# Designing a minibinder against a DUF5615 domain-containing protein

This site on a bacterial DUF5615 domain-containing protein mixes charged side chains, hydrophobic groups and exposed loop backbone. A binder has to fit that uneven surface while compensating for the water it strips from polar groups. Here the binder is a helical protein of 69 residues.

Target sequence: MKLLLDENMNPRFRHYLSAEHDVRSVGYMGWLGKVNGELLALARDEFDVLITLDQDMECQQNLTAEDVAVIVLRAGTDDINVLRTLAPQILERLHTIERGNFYSIPPKEQT

Starting binder sequence: SQREKDKDKLETLKYKLEDLGPAMGPSFALKAKNGSLTPVENSDYQKSKAAAIKYQKQYDAALAKIQAQ

Folding the sequences together gives this model.
């Protein structure tokens, strides 16, 4: 799959996914400083999944079936030592992921 | 340790600078100099250039901190 790392992601994170997937960062694409709606529009035709630390994106954006899937990492940090522990869960999610949906990793707790 | 955290910061900044290579490549730099970028392309290029200047300053400061330890 083609995976886009949002501007707030640690770019070192690419190496934990790139064995199986084509992973690019927003910086690599020259898309720094795009607001979320602009970024999603740019990613729609070039990527399958956007990975972000922006936990508010789900509340702010409505996705259609043509849009990328969005994985929100609930890590609370860009520390690579924390982020790398989430890579197996991301790789597992990618097997069942569907465009136009939000996914949280780790999953949100239910009250 | 603090030294390990400082090295991780340095490595992260190195990767941020390397990521900007394609967006600031010689082709884009030449087009920017010649005025042949579209307004959107020029805005994107200027943002990448500003980020590179910022990351380089942060990298140099982090390296100096590590070398002082």
């Amino acid at each position: 799959m083609k995976l886009l790392l949002d501007e707030n992601m640690n770019p070192r994170f690419r190496h934990y996914l790139s064995a199986e997937h084509d992973v690019r960062s927003v910086g690599y694409m020259g898309w720094l400083g795009k607001v979320n709606g602009e970024l999603l529009a740019l990613a729609r035709d070039e990527f399958d999944v956007l990975i972000t630390l922006d936990q508010d994106m789900e509340c702010q954006q409505n996705l259609t079936a043509e849009d990328v899937a969005v994985i929100v990492l609930r890590a609370g940090t860009d520390d690579i030592n924390v982020l790398r522990t989430l890579a197996p869960q991301i790789l597992e999610r990618l097997h069942t992921i569907e465009r136009g949906n939000f996914y949280s990793i780790p999953p949100k707790e239910q009250t | 340790s603090q030294r390990e955290k400082d090295k991780d910061k340095l490595e992260t900044l190195k990767y941020k600078l390397e990521d900007l290579g394609p967006a600031m490549g010689p082709s884009f730099a030449l087009k920017a100099k010649n005025g042949s970028l579209t307004p959107v392309e020029n805005s994107d290029y200027q943002k990448s250039k500003a980020a590179a200047i910022k990351y380089q300053k942060q990298y140099d400061a982090a390296l100096a901190k590590i070398q002082a330890q």

All structures and binding outcomes here come from computation, not measurement. Each candidate changes the binder, starting from the best design so far, and is compared with that design.

1. Q: A colleague thinks D8N, T12Q and D44E together weaken binding. Is that so? A: Yes, predicted binding is weaker, and the starting design stays. Binder D8 forms a salt bridge with target R12 and hydrogen bonds with target R12 and N81. Binder T12 hydrogen-bonds to target N10, and binder D44 pairs with target K34. The candidate cannot be placed reliably, so its contacts are unknown. Losing a charge or lengthening the other side chains could each disturb these pairings.

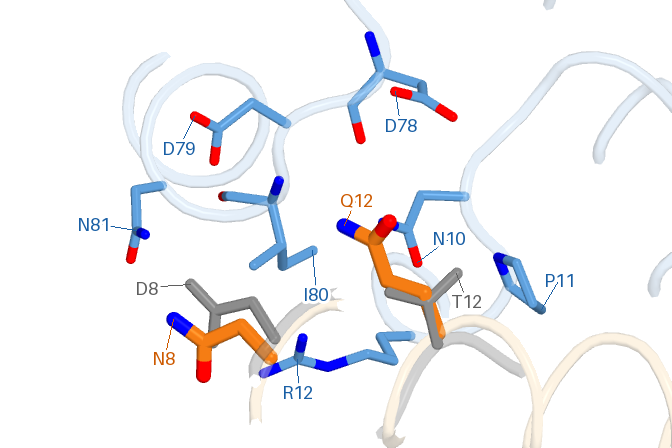
D8N and T12Q are overlaid on the earlier pose near target N10, R12 and N81, with old side chains gray, new ones orange and target residues blue. Throughout, dashed lines are the polar contacts of just the one model drawn; the text counts only contacts that most of the models share.

2. Q: For A51V, in which direction does binding move, if any? A: Downward: predicted binding deteriorates, and the change is dropped. A51, in the binder's second helix, only grazes target L32. The model gives no dependable position for valine, whose branched side chain may crowd this spot or suit the helix less well.

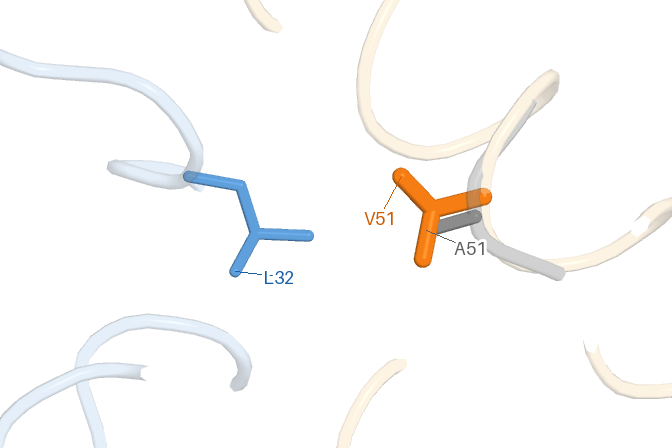
A51V is shown beside target L32.

3. Q: What would you expect K16L to do to binding strength? A: Probably nothing: the prediction is about the same, so K16 stays. Lysine and leucine both rest against target P11 from the first helix, suggesting that this contact needs only a hydrocarbon surface. Elsewhere, binder T12 gains contact with target P11, while binder D8 loses its hydrogen bonds to target R12 and N81.

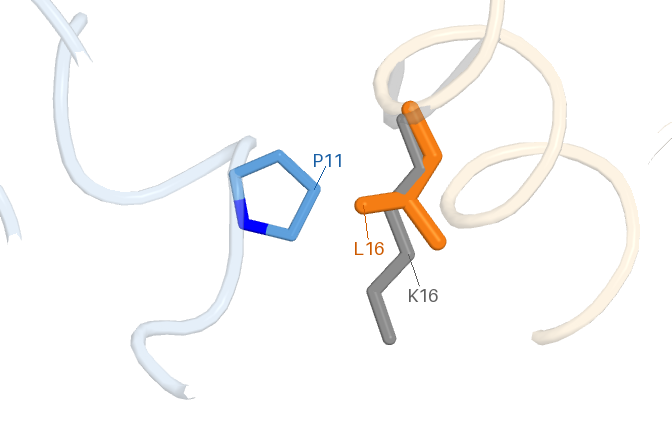
K16L is shown beside target P11.

4. Q: How do T12M, Y15W and S48V affect complex formation? A: It is predicted to be disfavoured, and none is kept. Beforehand, binder T12 hydrogen-bonds to target N10, binder Y15 lies against target P11, R12 and H15, and binder S48 skims target G30 and L32. The new arrangement is uncertain. Methionine lacks threonine's hydroxyl and tryptophan adds bulk, but no single change can be blamed.

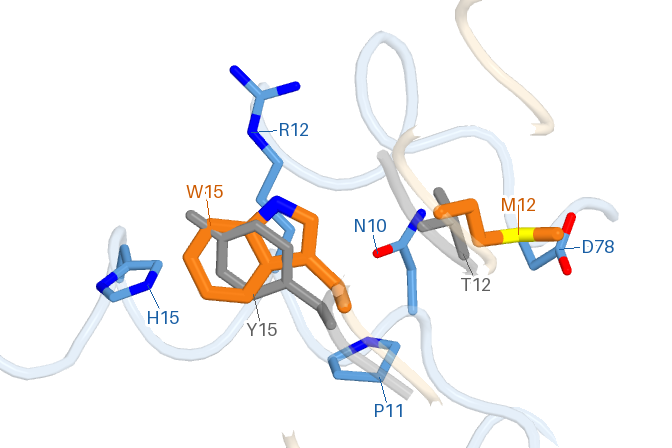
Y15W and T12M are shown with target N10, P11, R12 and H15.

5. Q: Do D44E and K47E hurt binding? A: Yes, they hurt predicted binding, and both are dropped. On the second helix, binder D44 forms a salt bridge with target K34, and binder K47 brushes target L32 and G33. Extra negative charge might seem suitable near a lysine, but the candidate has no reliable modelled arrangement, so contacts cannot explain the loss.

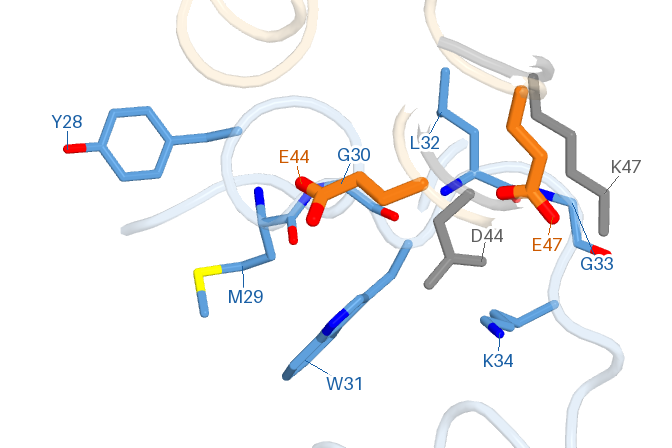
D44E and K47E are overlaid on the earlier pose near target L32, G33 and K34.

6. Q: A colleague thinks P22F weakens binding. Is that so? A: No, predicted binding is stronger, and this becomes the best design so far. Both proline and phenylalanine lie against target Y28. Binder D19 now also meets that tyrosine, while binder L20 loses contact with target G27. An aromatic ring plausibly offers the tyrosine a broader surface, and removing proline may steady the first helix.

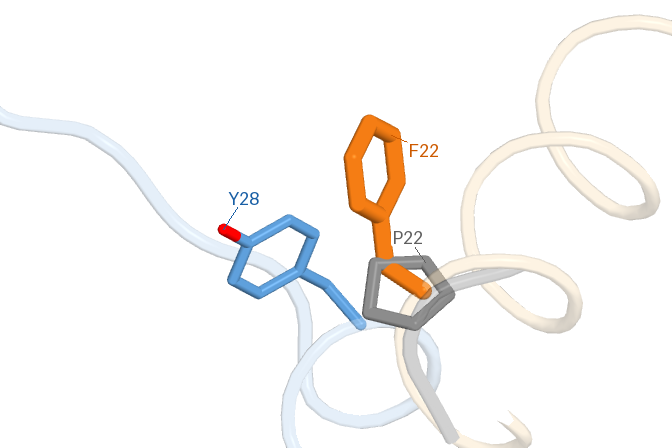
P22F is shown beside target Y28.

7. Q: For F22I with A23V, in which direction does binding move, if any? A: Sharply downward in the prediction, so neither is kept. Binder F22 sits against target Y28, and binder A23 lightly touches target G27, Y28 and G30. The replacements cannot be positioned with confidence. Losing the ring, crowding the target at binder position 23, or both may be responsible.

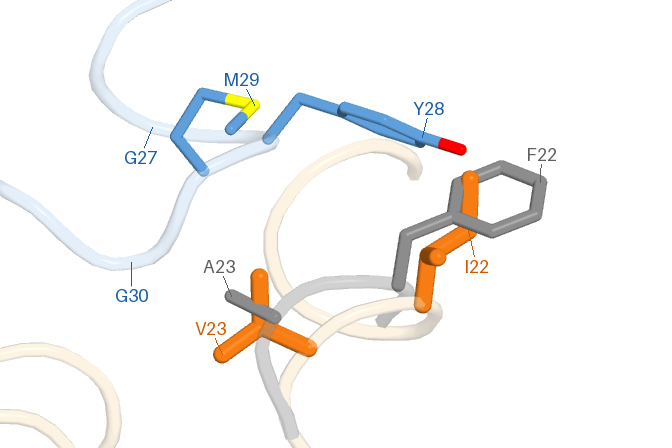
A23V and F22I are shown with target G27, Y28, M29 and G30.

8. Q: What would you expect Y15E, D44N and K47R to do to binding strength? A: Probably strengthen it, the model says, and all three are carried forward. Binder E15 keeps tyrosine's contacts with target P11, R12 and H15, including the hydrogen bond to the histidine, and turns a contact with target R14 into a salt bridge. Binder N44 hydrogen-bonds to target K34 in place of a salt bridge. Binder R47 hydrogen-bonds to the backbone of target L32, a residue lysine only brushes, although it sits near the like charge of target K34. An acid plausibly suits the arginine-rich patch, but the credit cannot be divided.

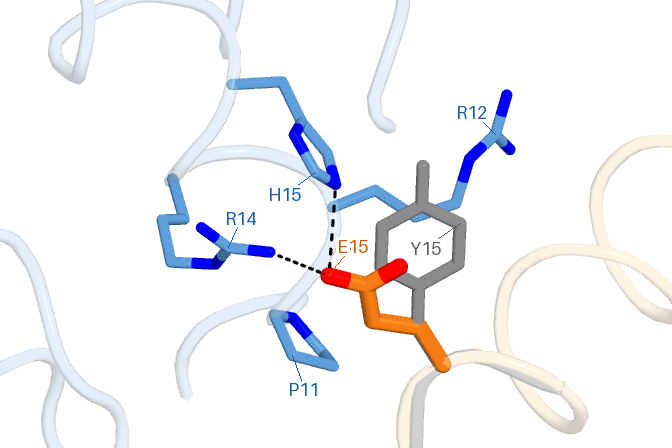
Y15E is shown with target P11, R12, R14 and H15.

9. Q: How do T12V, F22D and A23L affect complex formation? A: It is predicted to be strongly disfavoured, and the candidate is set aside. No trustworthy structure emerges. Valine lacks the hydroxyl that binder T12 can offer target N10, aspartate replaces the ring against target Y28 with a charge, and leucine adds bulk where alanine skims target G27 through G30. Any of these could contribute.

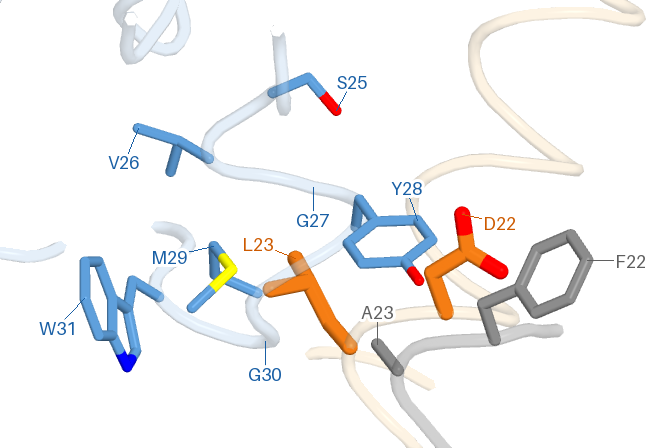
F22D and A23L are overlaid on the earlier pose near target G27, Y28, M29 and G30.

10. Q: Does A23K hurt binding? A: Yes, it hurts predicted binding greatly, and A23 stays. Alanine only grazes target G27 through G30, whereas lysine lies against target Y28 and M29. The added contact does not explain the loss. Since valine and leucine here also appear in much poorer candidates, this position may need a small side chain.

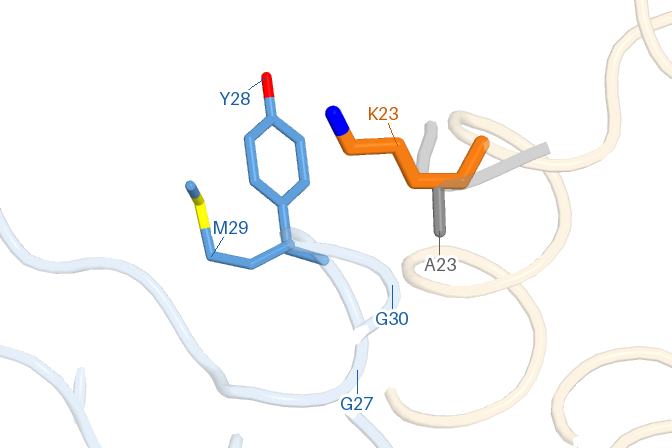
A23K is shown with target G27, Y28, M29 and G30.

11. Q: A colleague thinks E15W with S48T weakens binding. Is that so? A: Yes, predicted binding is far weaker, and both are dropped. Tryptophan covers target P11, R12 and R14 but loses glutamate's salt bridge to target R14 and hydrogen bond to target H15. Binder T48, like serine, skims target G30 and L32, and binder T12 gains a hydrogen bond to target R12. The lost polar contacts are a plausible cause, though E15W is not tested alone.

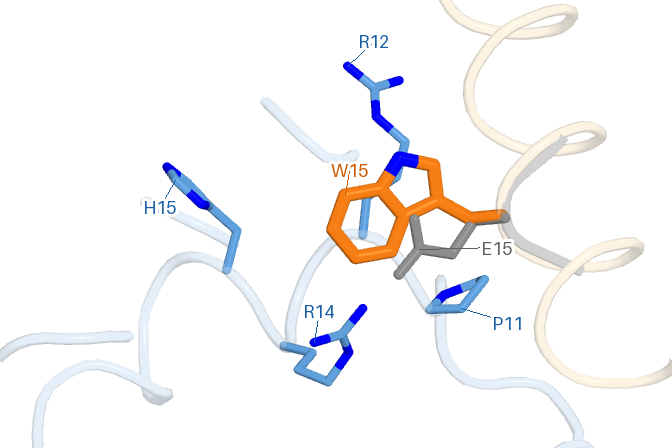
E15W is shown with target P11, R12, R14 and H15.

12. Q: For P26R, in which direction does binding move, if any? A: Steeply downward in the prediction, so the candidate is set aside. P26, in the binder's first helix, has no lasting contact with the target, and the arginine variant cannot be placed reliably. The contacts leave this result unexplained.

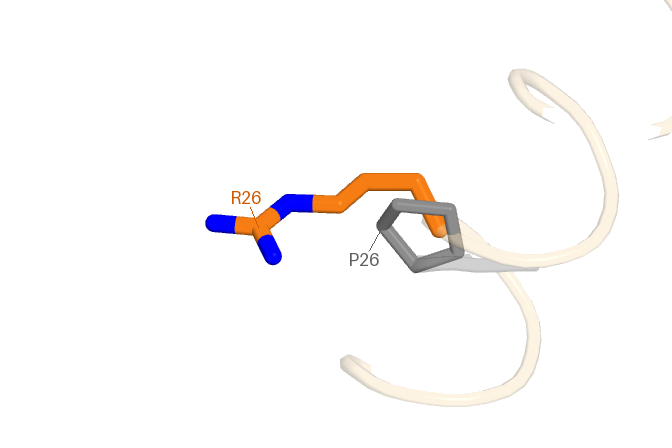
P26R is overlaid on the earlier pose, with no target residue close enough to be drawn.

13. Q: What would you expect E11Y to do to binding strength? A: Probably weaken it greatly, according to the model, so E11 stays. This binder glutamate rests against target R12, while tyrosine's placement is uncertain. A bulky neutral ring may suit the arginine less well than a flexible acid, even though the glutamate forms no modelled salt bridge.

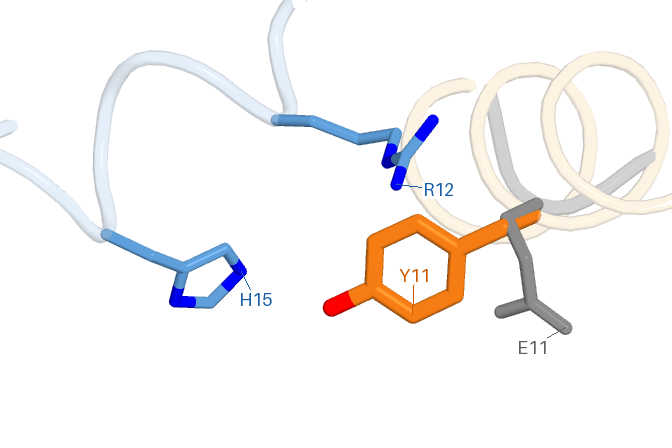
E11Y is overlaid on the earlier pose near target R12 and H15.

14. Q: How do E15F, N44W and R47N affect complex formation? A: It is predicted to be strongly disfavoured, and none is kept. Binder E15 has polar contacts with target R14 and H15, binder N44 with target K34, and binder R47 with the backbone of target L32. The new contacts are unresolved. The aromatic replacements probably cannot reproduce those bonds, and asparagine may be too short to reach the backbone.

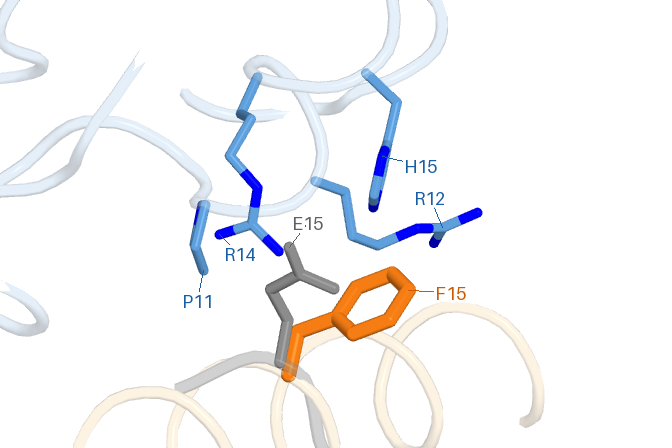
E15F is shown with target P11, R12, R14 and H15.

15. Q: Do G21K and P26R hurt binding? A: No, they help predicted binding greatly, and this becomes the best design so far. Neither glycine nor lysine at binder position 21 contacts the target steadily. Binder R26, unlike proline, lies against target Y28 and hydrogen-bonds to its backbone. P26R alone is far worse in the same design, so its effect depends on G21K. Replacing glycine may firm up the helix and position the arginine, although G21K is never tested alone.

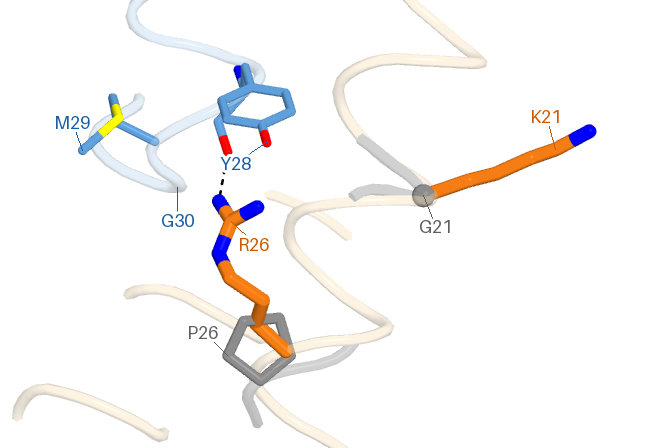
P26R and G21K are shown with target Y28, M29 and G30.

16. Q: A colleague thinks D8N, E15Y and N44R together weaken binding. Is that so? A: Yes, predicted binding is far weaker, and all are dropped. Binder N8 still hydrogen-bonds to target R12 but loses the salt bridge and the hydrogen bond to target N81. Binder Y15 keeps glutamate's contacts and also touches target R14. Binder R44 meets target W31 but trades a hydrogen bond to target K34 for like-charge proximity. Each change makes the binder more positive beside basic target residues, which may explain the loss.

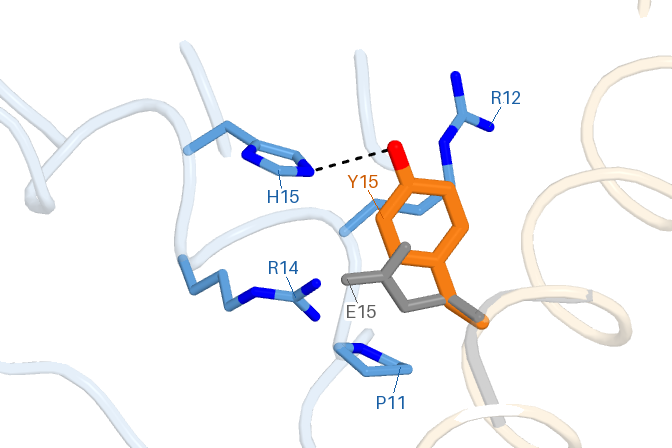
E15Y is shown with target P11, R12, R14 and H15.

The best design overall is candidate 15, which carries Y15E, G21K, P22F, P26R, D44N and K47R. It is predicted to bind far better than the start, and its interface is modelled with confidence.

Final binder sequence: SQREKDKDKLETLKEKLEDLKFAMGRSFALKAKNGSLTPVENSNYQRSKAAAIKYQKQYDAALAKIQAQ

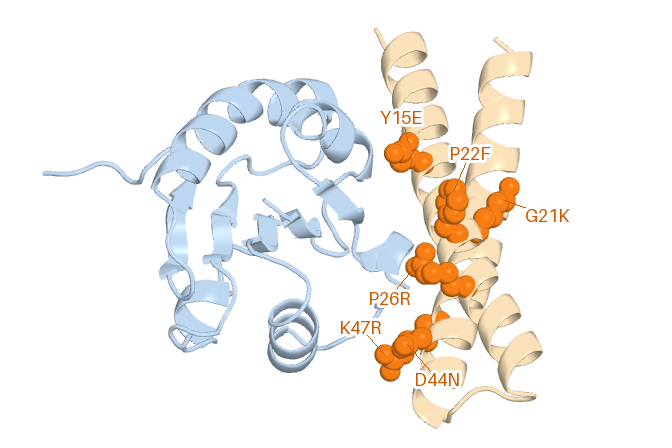
The final complex shows the target in pale blue and the binder in pale orange, with side chains that differ from the start as orange spheres.

The predictions favour acidic side chains at binder positions 8, 11 and 15, facing the basic patch around target R12. Binder D8 supplies a salt bridge, while binder E15 hydrogen-bonds to target H15, its bridge to target R14 being absent from the final model. Binder T12 and D19 offer hydrogen bonds to target N10 and S25, and either lysine or leucine serves at binder position 16.

Around target Y28, the predictions favour an aromatic ring at binder position 22, a small residue at 23, and arginine at 26 accompanied by lysine at 21. On the second helix, they favour hydrogen-bonding groups, N44 and R47, facing target K34 and the L32 backbone, although these succeed only as a set with Y15E.

They disfavour A23K, E11Y, A51V and unaccompanied P26R. Combined changes also argue against aromatic residues at binder position 15, and against removing the charge at 8, the hydroxyl at 12 or the ring at 22.